Researcher: The target is zinc finger CCHC domain-containing protein 17, possibly a single domain of it: MTQPKEDREPLGGFVASVTEYGAFIKIPGCRKQGLVHKTHMSSCRVDKPSEMVDVGDKVWVKVIGKEMKDDKLKLSLSMKVVNQGTGKDLDPNNVVRGEEEKTHV

The starting binder is a nanobody: EVQLVESGGGLVQPGGSLRLSCAASGFTSPFYEDSWVRQAPGKGLEWIGRIDDGGYTDYNPSLKSLVTISRDNSKNTLYLQMNSLRAEDTATYYCARTDYSVDGPEEIWGQGTTVTVSS

Folding the sequences together gives this model.
Amino acid sequence: MTQPKEDREPLGGFVASVTEYGAFIKIPGCRKQGLVHKTHMSSCRVDKPSEMVDVGDKVWVKVIGKEMKDDKLKLSLSMKVVNQGTGKDLDPNNVVRGEEEKTHV
Amino acid sequence: EVQLVESGGGLVQPGGSLRLSCAASGFTSPFYEDSWVRQAPGKGLEWIGRIDDGGYTDYNPSLKSLVTISRDNSKNTLYLQMNSLRAEDTATYYCARTDYSVDGPEEIWGQGTTVTVSS
């Protein structure tokens, strides 16, 4: 089953805010912000998200989770699956995914 | 309807080993940290360790040589392996998950499973 590429391709976005557990990302063309948790900010351990990004930074992300709950769309995003310098997709087979998405058997 | 259910507790002899399980269900976020915590009778809570969604573990230094935390993602199950058990390890053992979404962190606890170390 082929999905639209925008759910399976890297997207550019901007850091809207930084918390102790991650960063909220604004994606142009999307009214909802998504969350990058600190475990998905880098392939290395990230203890302080503020040491990795600042508000206003441009970042590359992929959507790894979508949850529709109470008519709210909740987006979970990953930076570590995209090369932040080039935008190259580092997980083209979507091995890193949320439990709600049915992108595997 | 998120749920954590611990199992595998029981009576074990000093020097024995035991593996506890914590089955997770209903969670939809890919971002979480799981912890094991124990409470001996009449005592406060003692943190054992944690494992995050990326598999990184961190342990209470006083327990690090005696325990191993692992997870089987295909079964959505967290494990606590305990070795060389002593009477002082008698406690109720809890698993807890902090789940992260755009709505922020949410902490969920299991009901606990009791381990008794006695000859």

Where does it sit?

Modeller: On target strands carrying Phe24, Leu35, His37 and Ile64, and loops carrying Tyr21, Thr39 and Arg45. Numbering runs sequentially along each chain, without an antibody scheme. All structures and binding effects here are computed, and none has been checked by experiment.

Researcher: Binder Tyr56, in CDR2, rests against target Arg45. What does Y56G do?

Modeller: Predicted binding is reduced, and no reliable pose emerges. Glycine removes the ring, probably costing support from that arginine.

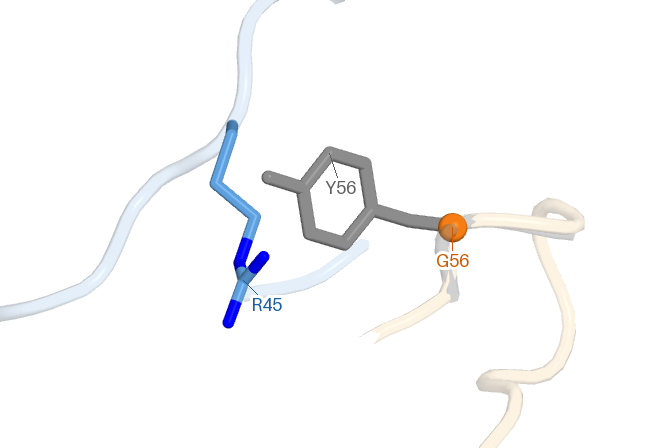
Y56G overlaid on the earlier pose near target Arg45, with the old side chain gray, the new residue orange and target residues blue. These views use one predicted model apiece and draw its polar contacts as dashes; the discussion ignores those that don't recur across predictions.

Researcher: And F31Y/P105N? Binder Phe31 nestles among target Leu35, His37, His40, Ile64 and Ser76, while binder Pro105 meets target Tyr21.

Modeller: Computed binding goes down sharply, leaving the placement uncertain. Either an added hydroxyl or the loss of proline's rigidity could be responsible.

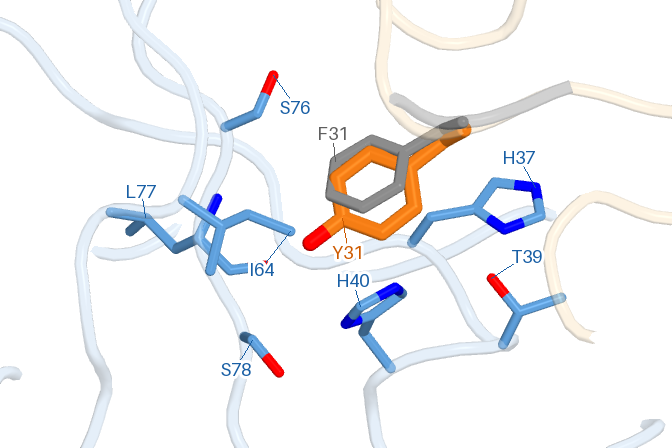
F31Y overlaid on the earlier pose, with target His37, His40 and Ile64.

Researcher: F27M/Y56D changes binder Phe27, which has no stable target contact, and the tyrosine beside target Arg45. How does it fare?

Modeller: The calculation disfavors it. Aspartate could in principle pair with arginine, but no dependable pose supports that, and the swaps' effects cannot be separated.

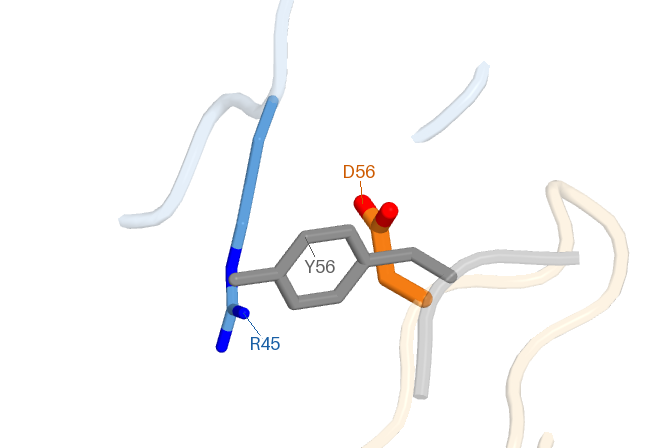
Y56D beside target Arg45.

Researcher: What about F31T, replacing the ring between target Leu35 and Ile64?

Modeller: Predicted binding is greatly reduced, with no settled pose. Small, polar threonine probably cannot fill the space the ring occupies.

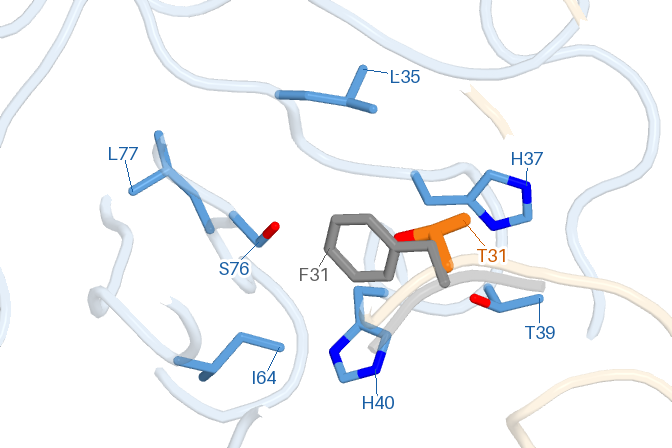
F31T overlaid on the earlier pose, with target Leu35, His37 and Ile64.

Researcher: Binder Asp52 lies against target Thr39. What follows from D52T?

Modeller: A large drop in computed binding. The new contacts are uncertain, but threonine's branching or its lack of charge may disturb CDR2.

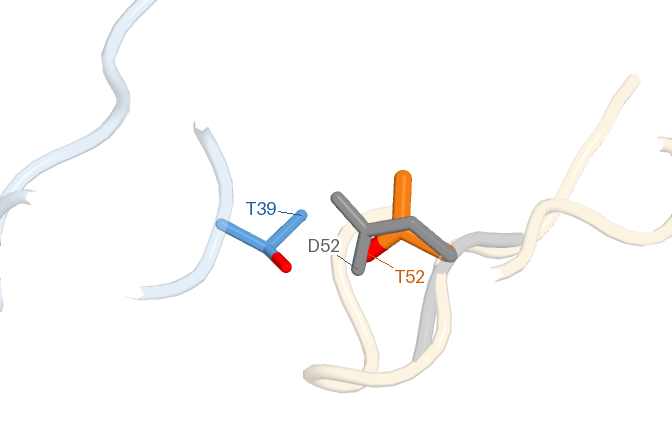
D52T overlaid on the earlier pose beside target Thr39.

Researcher: T28S/F31Y alters binder Thr28, which hydrogen-bonds to target Glu67, and the ring beside target His37. The result?

Modeller: It is strongly disfavored by the calculation and has no clear placement. Serine keeps a hydroxyl, so suspicion falls on tyrosine, though neither swap is isolated.

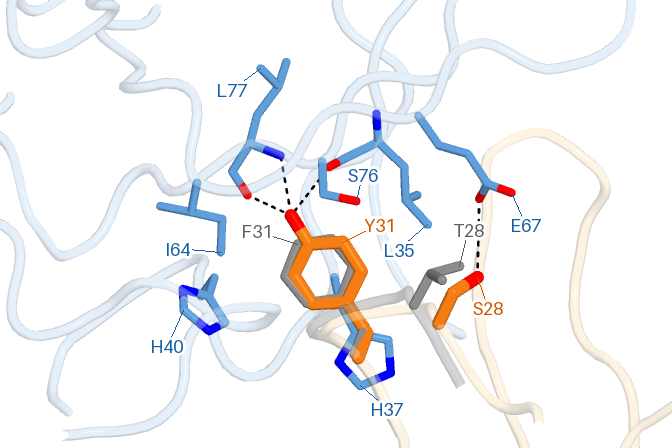
T28S/F31Y with target His37, His40, Ile64 and Glu67.

Researcher: How about G54A/Y56G? Binder Gly54 has no consistent target partner, and Tyr56 leans on target Arg45.

Modeller: Predicted binding is improved, making this the running best. Binder Ala54 now touches target Thr39, while Gly56 makes no lasting contact. Since Y56G alone is disfavored, alanine appears to make the difference, perhaps by adding a methyl contact and stiffening the loop.

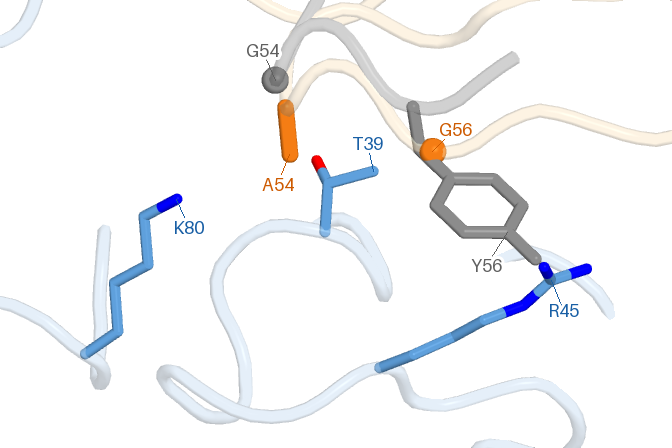
G54A/Y56G with target Thr39, Arg45 and Lys80.

Researcher: With both swaps carried forward, what does D52L/S101N do? Binder Asp52 contacts target Thr39, and binder Ser101 grazes target Leu35 and Lys74.

Modeller: Computed binding falls steeply, and the pose is unresolved. That fits a preference for Asp52, although the asparagine may contribute.

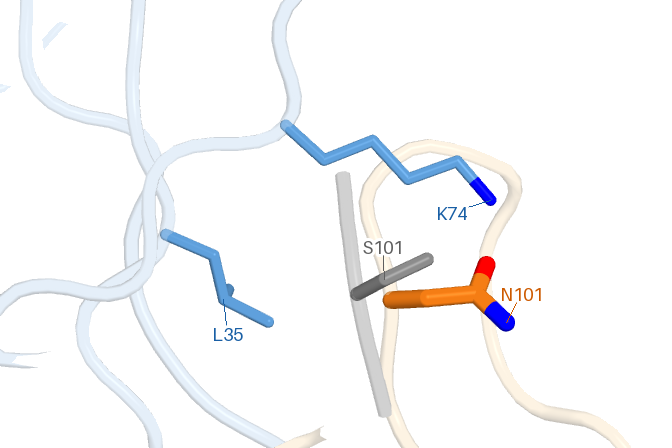
S101N overlaid on the earlier pose near target Leu35 and Lys74.

Researcher: And F31N, at the ring lying against target Leu35 and both histidines?

Modeller: The calculation heavily disfavors it and gives no trustworthy pose. A short polar amide is probably a poor substitute for a broad hydrophobic face.

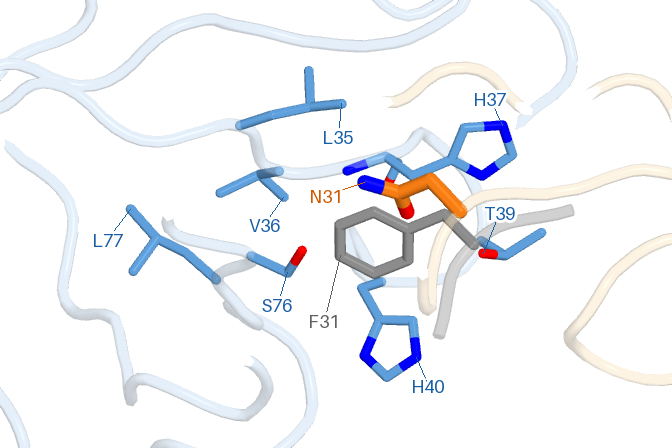
F31N overlaid on the earlier pose, with target Leu35, His37 and His40.

Researcher: Binder Asp53 touches and hydrogen-bonds to target Thr39, while binder Gly104 brushes target Tyr21. What happens with D53K/G104E?

Modeller: Predicted binding is much reduced, without a definite pose. Lysine may forfeit the hydrogen bond, or glutamate may strain CDR3.

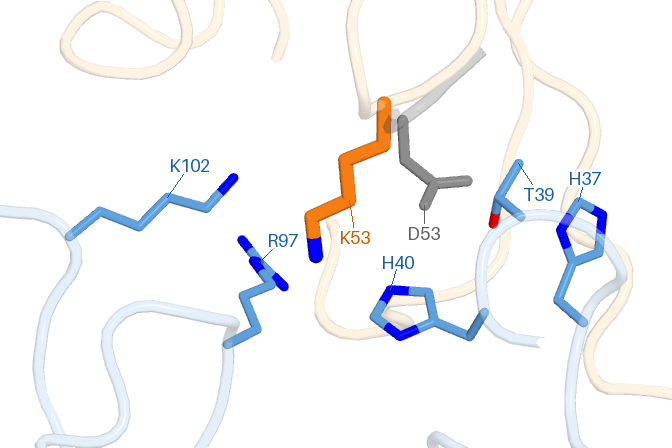
D53K overlaid on the earlier pose near target Thr39, His40 and Arg97.

Researcher: What does F31L do to the packing against target Leu35 and Ile64?

Modeller: Computed binding goes far down, and the nanobody cannot be placed reliably. Hydrophobicity alone seems insufficient, so the flat aromatic shape probably matters.

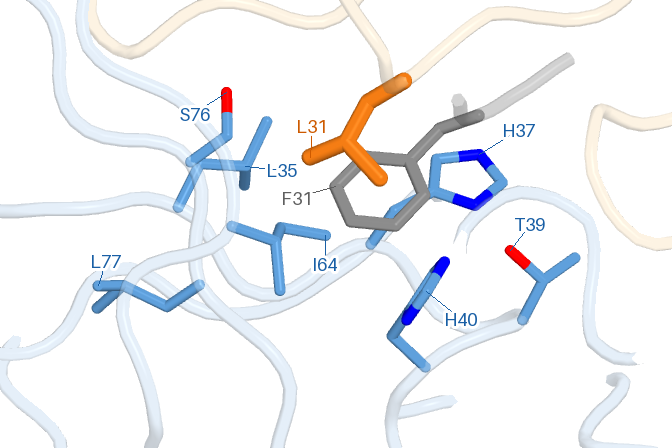
F31L among target Leu35, His37, His40 and Ile64.

Researcher: D53Q/Y100T replaces the aspartate bonded to target Thr39 and the binder tyrosine against target Tyr21 and His37. How does it compare?

Modeller: It is strongly disfavored against the running best. No firm pose results, and disruption of either contact patch could explain the loss.

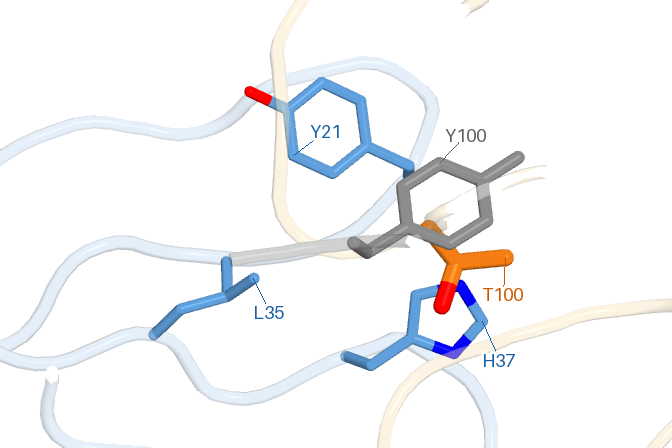
Y100T overlaid on the earlier pose, with target Tyr21, Leu35 and His37.

Researcher: And T28Y/G104W, where binder Thr28 bonds to target Glu67 and Gly104 skims target Tyr21?

Modeller: Predicted binding drops markedly, with the placement in doubt. Both swaps put large rings where small residues sit, so crowding is plausible at either.

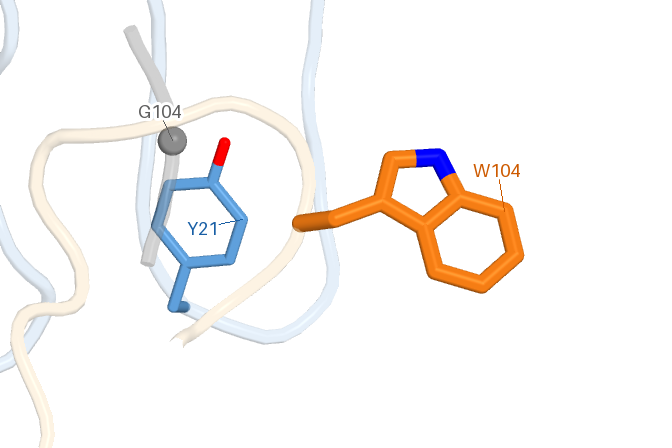
G104W overlaid on the earlier pose beside target Tyr21.

Researcher: Binder Thr98 has no regular contact with the target. What about T98E?

Modeller: Computed binding goes down a long way, and no convincing pose remains. Contacts don't explain this, though a charge at the base of CDR3 might distort the loop.

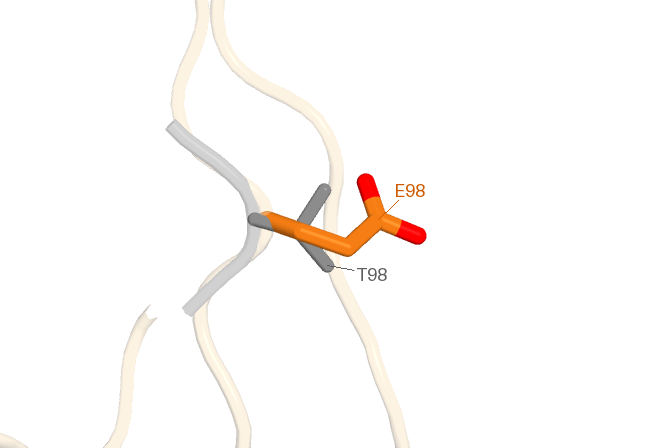
T98E, with no target residue close enough to draw.

Researcher: F31Y/Y32D changes the ring beside target His40 and its binder neighbor Tyr32, which lacks a steady partner. The outcome?

Modeller: The calculation strongly disfavors it, leaving the contacts unknown. Every variant containing Tyr31 so far fares badly, suggesting the hydroxyl fits poorly, but each carries another swap.

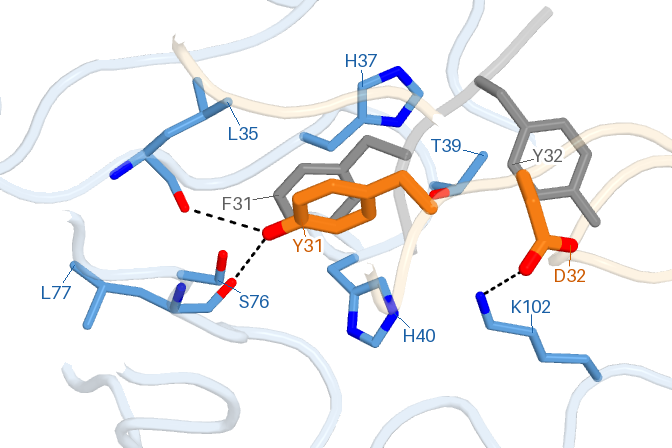
F31Y/Y32D with target Leu35, His37, His40 and Lys102.

Researcher: Binder Ser29 only just reaches target Ser76. What does S29H give?

Modeller: Reduced predicted binding. His29 gains a hydrogen bond to target Glu67, so the contacts don't account for the decline. Its bulk may carry a cost within CDR1.

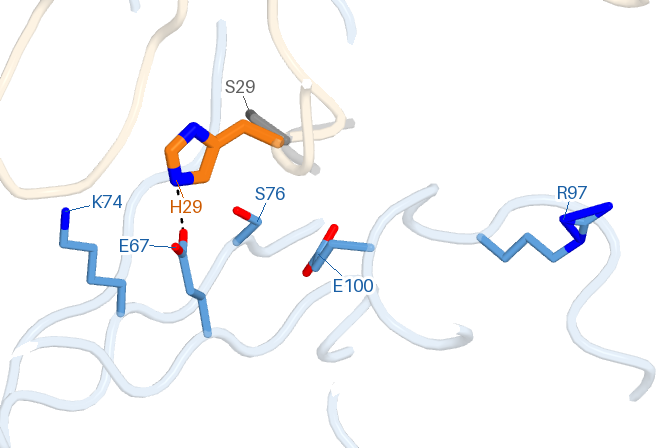
S29H near target Glu67, Lys74 and Ser76.

Researcher: And V102L? Binder Val102 sits against target Phe24, Gly34, Leu35 and Lys74.

Modeller: Computed binding is sharply lower, with no secure pose. Leucine reaches farther than valine and may overfill a shallow spot.

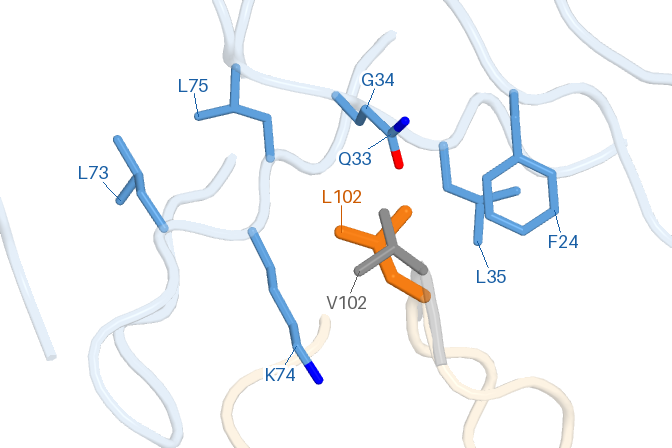
V102L with target Phe24, Gly34, Leu35 and Lys74.

Researcher: Binder Asp99 makes no persistent target contact. How does D99T fare?

Modeller: Computed binding goes up, and the swap joins the running best. Thr99 has no persistent contact either, so direct contacts offer no explanation. Removing the charge might help CDR3 adopt a suitable shape.

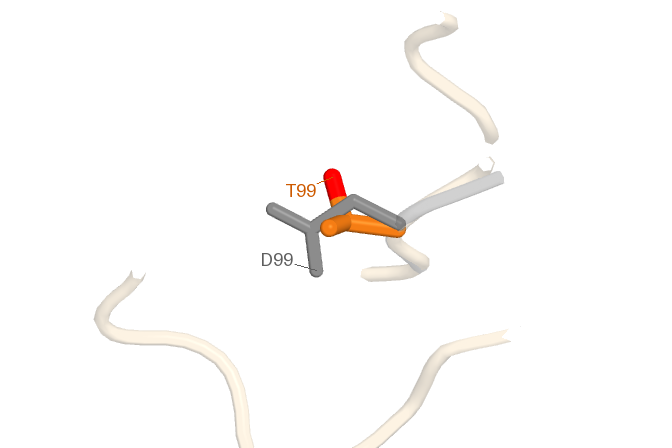
D99T, with no target residue near enough to show.

Researcher: On that background, what does Y100T do at the contact with target Tyr21 and His37?

Modeller: Predicted binding is reduced. Thr100 still touches both, while binder Asp53 gains a hydrogen bond to target His40 and binder Ala54 loses contact with target Thr39. The smaller side chain probably covers the patch less well and lets the nanobody shift.

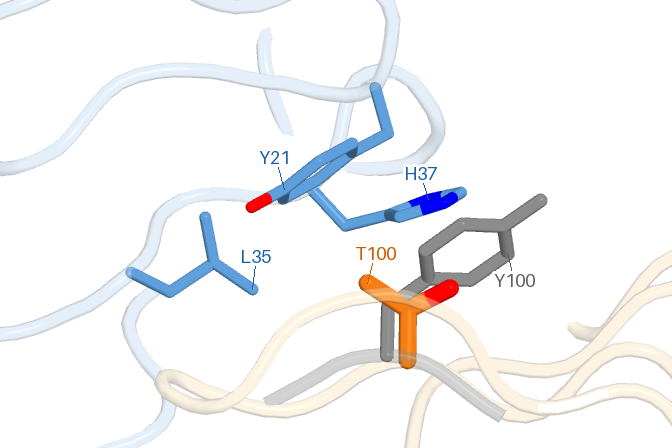
Y100T with target Tyr21, Leu35 and His37.

Researcher: Which design is best overall?

Modeller: The one carrying G54A/Y56G/D99T. Its predicted binding is greatly improved over the start, with moderate confidence in the interface. Its sequence is: EVQLVESGGGLVQPGGSLRLSCAASGFTSPFYEDSWVRQAPGKGLEWIGRIDDAGGTDYNPSLKSLVTISRDNSKNTLYLQMNSLRAEDTATYYCARTTYSVDGPEEIWGQGTTVTVSS

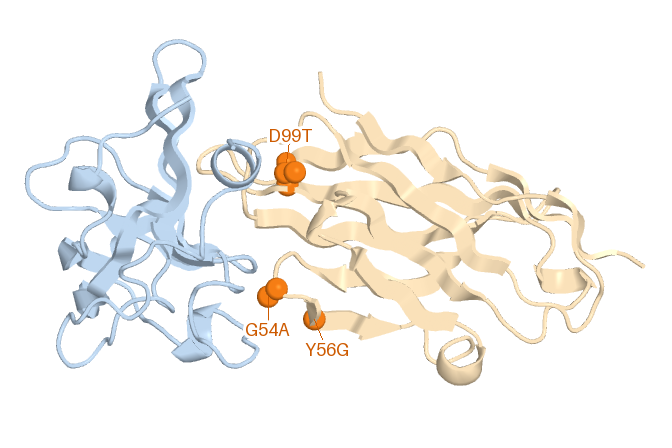
The whole final complex, with the target pale blue, the binder pale orange and side chains that differ from the start as orange spheres.

Researcher: So what does this target want from a binder?

Modeller: The predictions favor closely fitted hydrophobic side chains: phenylalanine at binder position 31 among target Leu35, His37, His40 and Ile64, compact valine at 102 against target Phe24, and tyrosine at 100 against target Tyr21 and His37. Around target Thr39, they favor binder Asp52 and Ala54, and probably the hydrogen-bonding Asp53, which is never changed alone.

Polar contacts complete the modelled interface. Binder Thr28 hydrogen-bonds to target Glu67, and salt bridges join binder Glu33 to target Lys38, binder Asp58 to target Arg45, and binder Asp103 to target Lys72 and Lys74, though no variant probes those bridges.

In the binder, the predictions argue against smaller or more polar replacements for Phe31, extra bulk at 29 or 102, and threonine at 52 or 100. At 98 and 99 they favor threonine over the acidic residues tried, even though neither position steadily touches the target.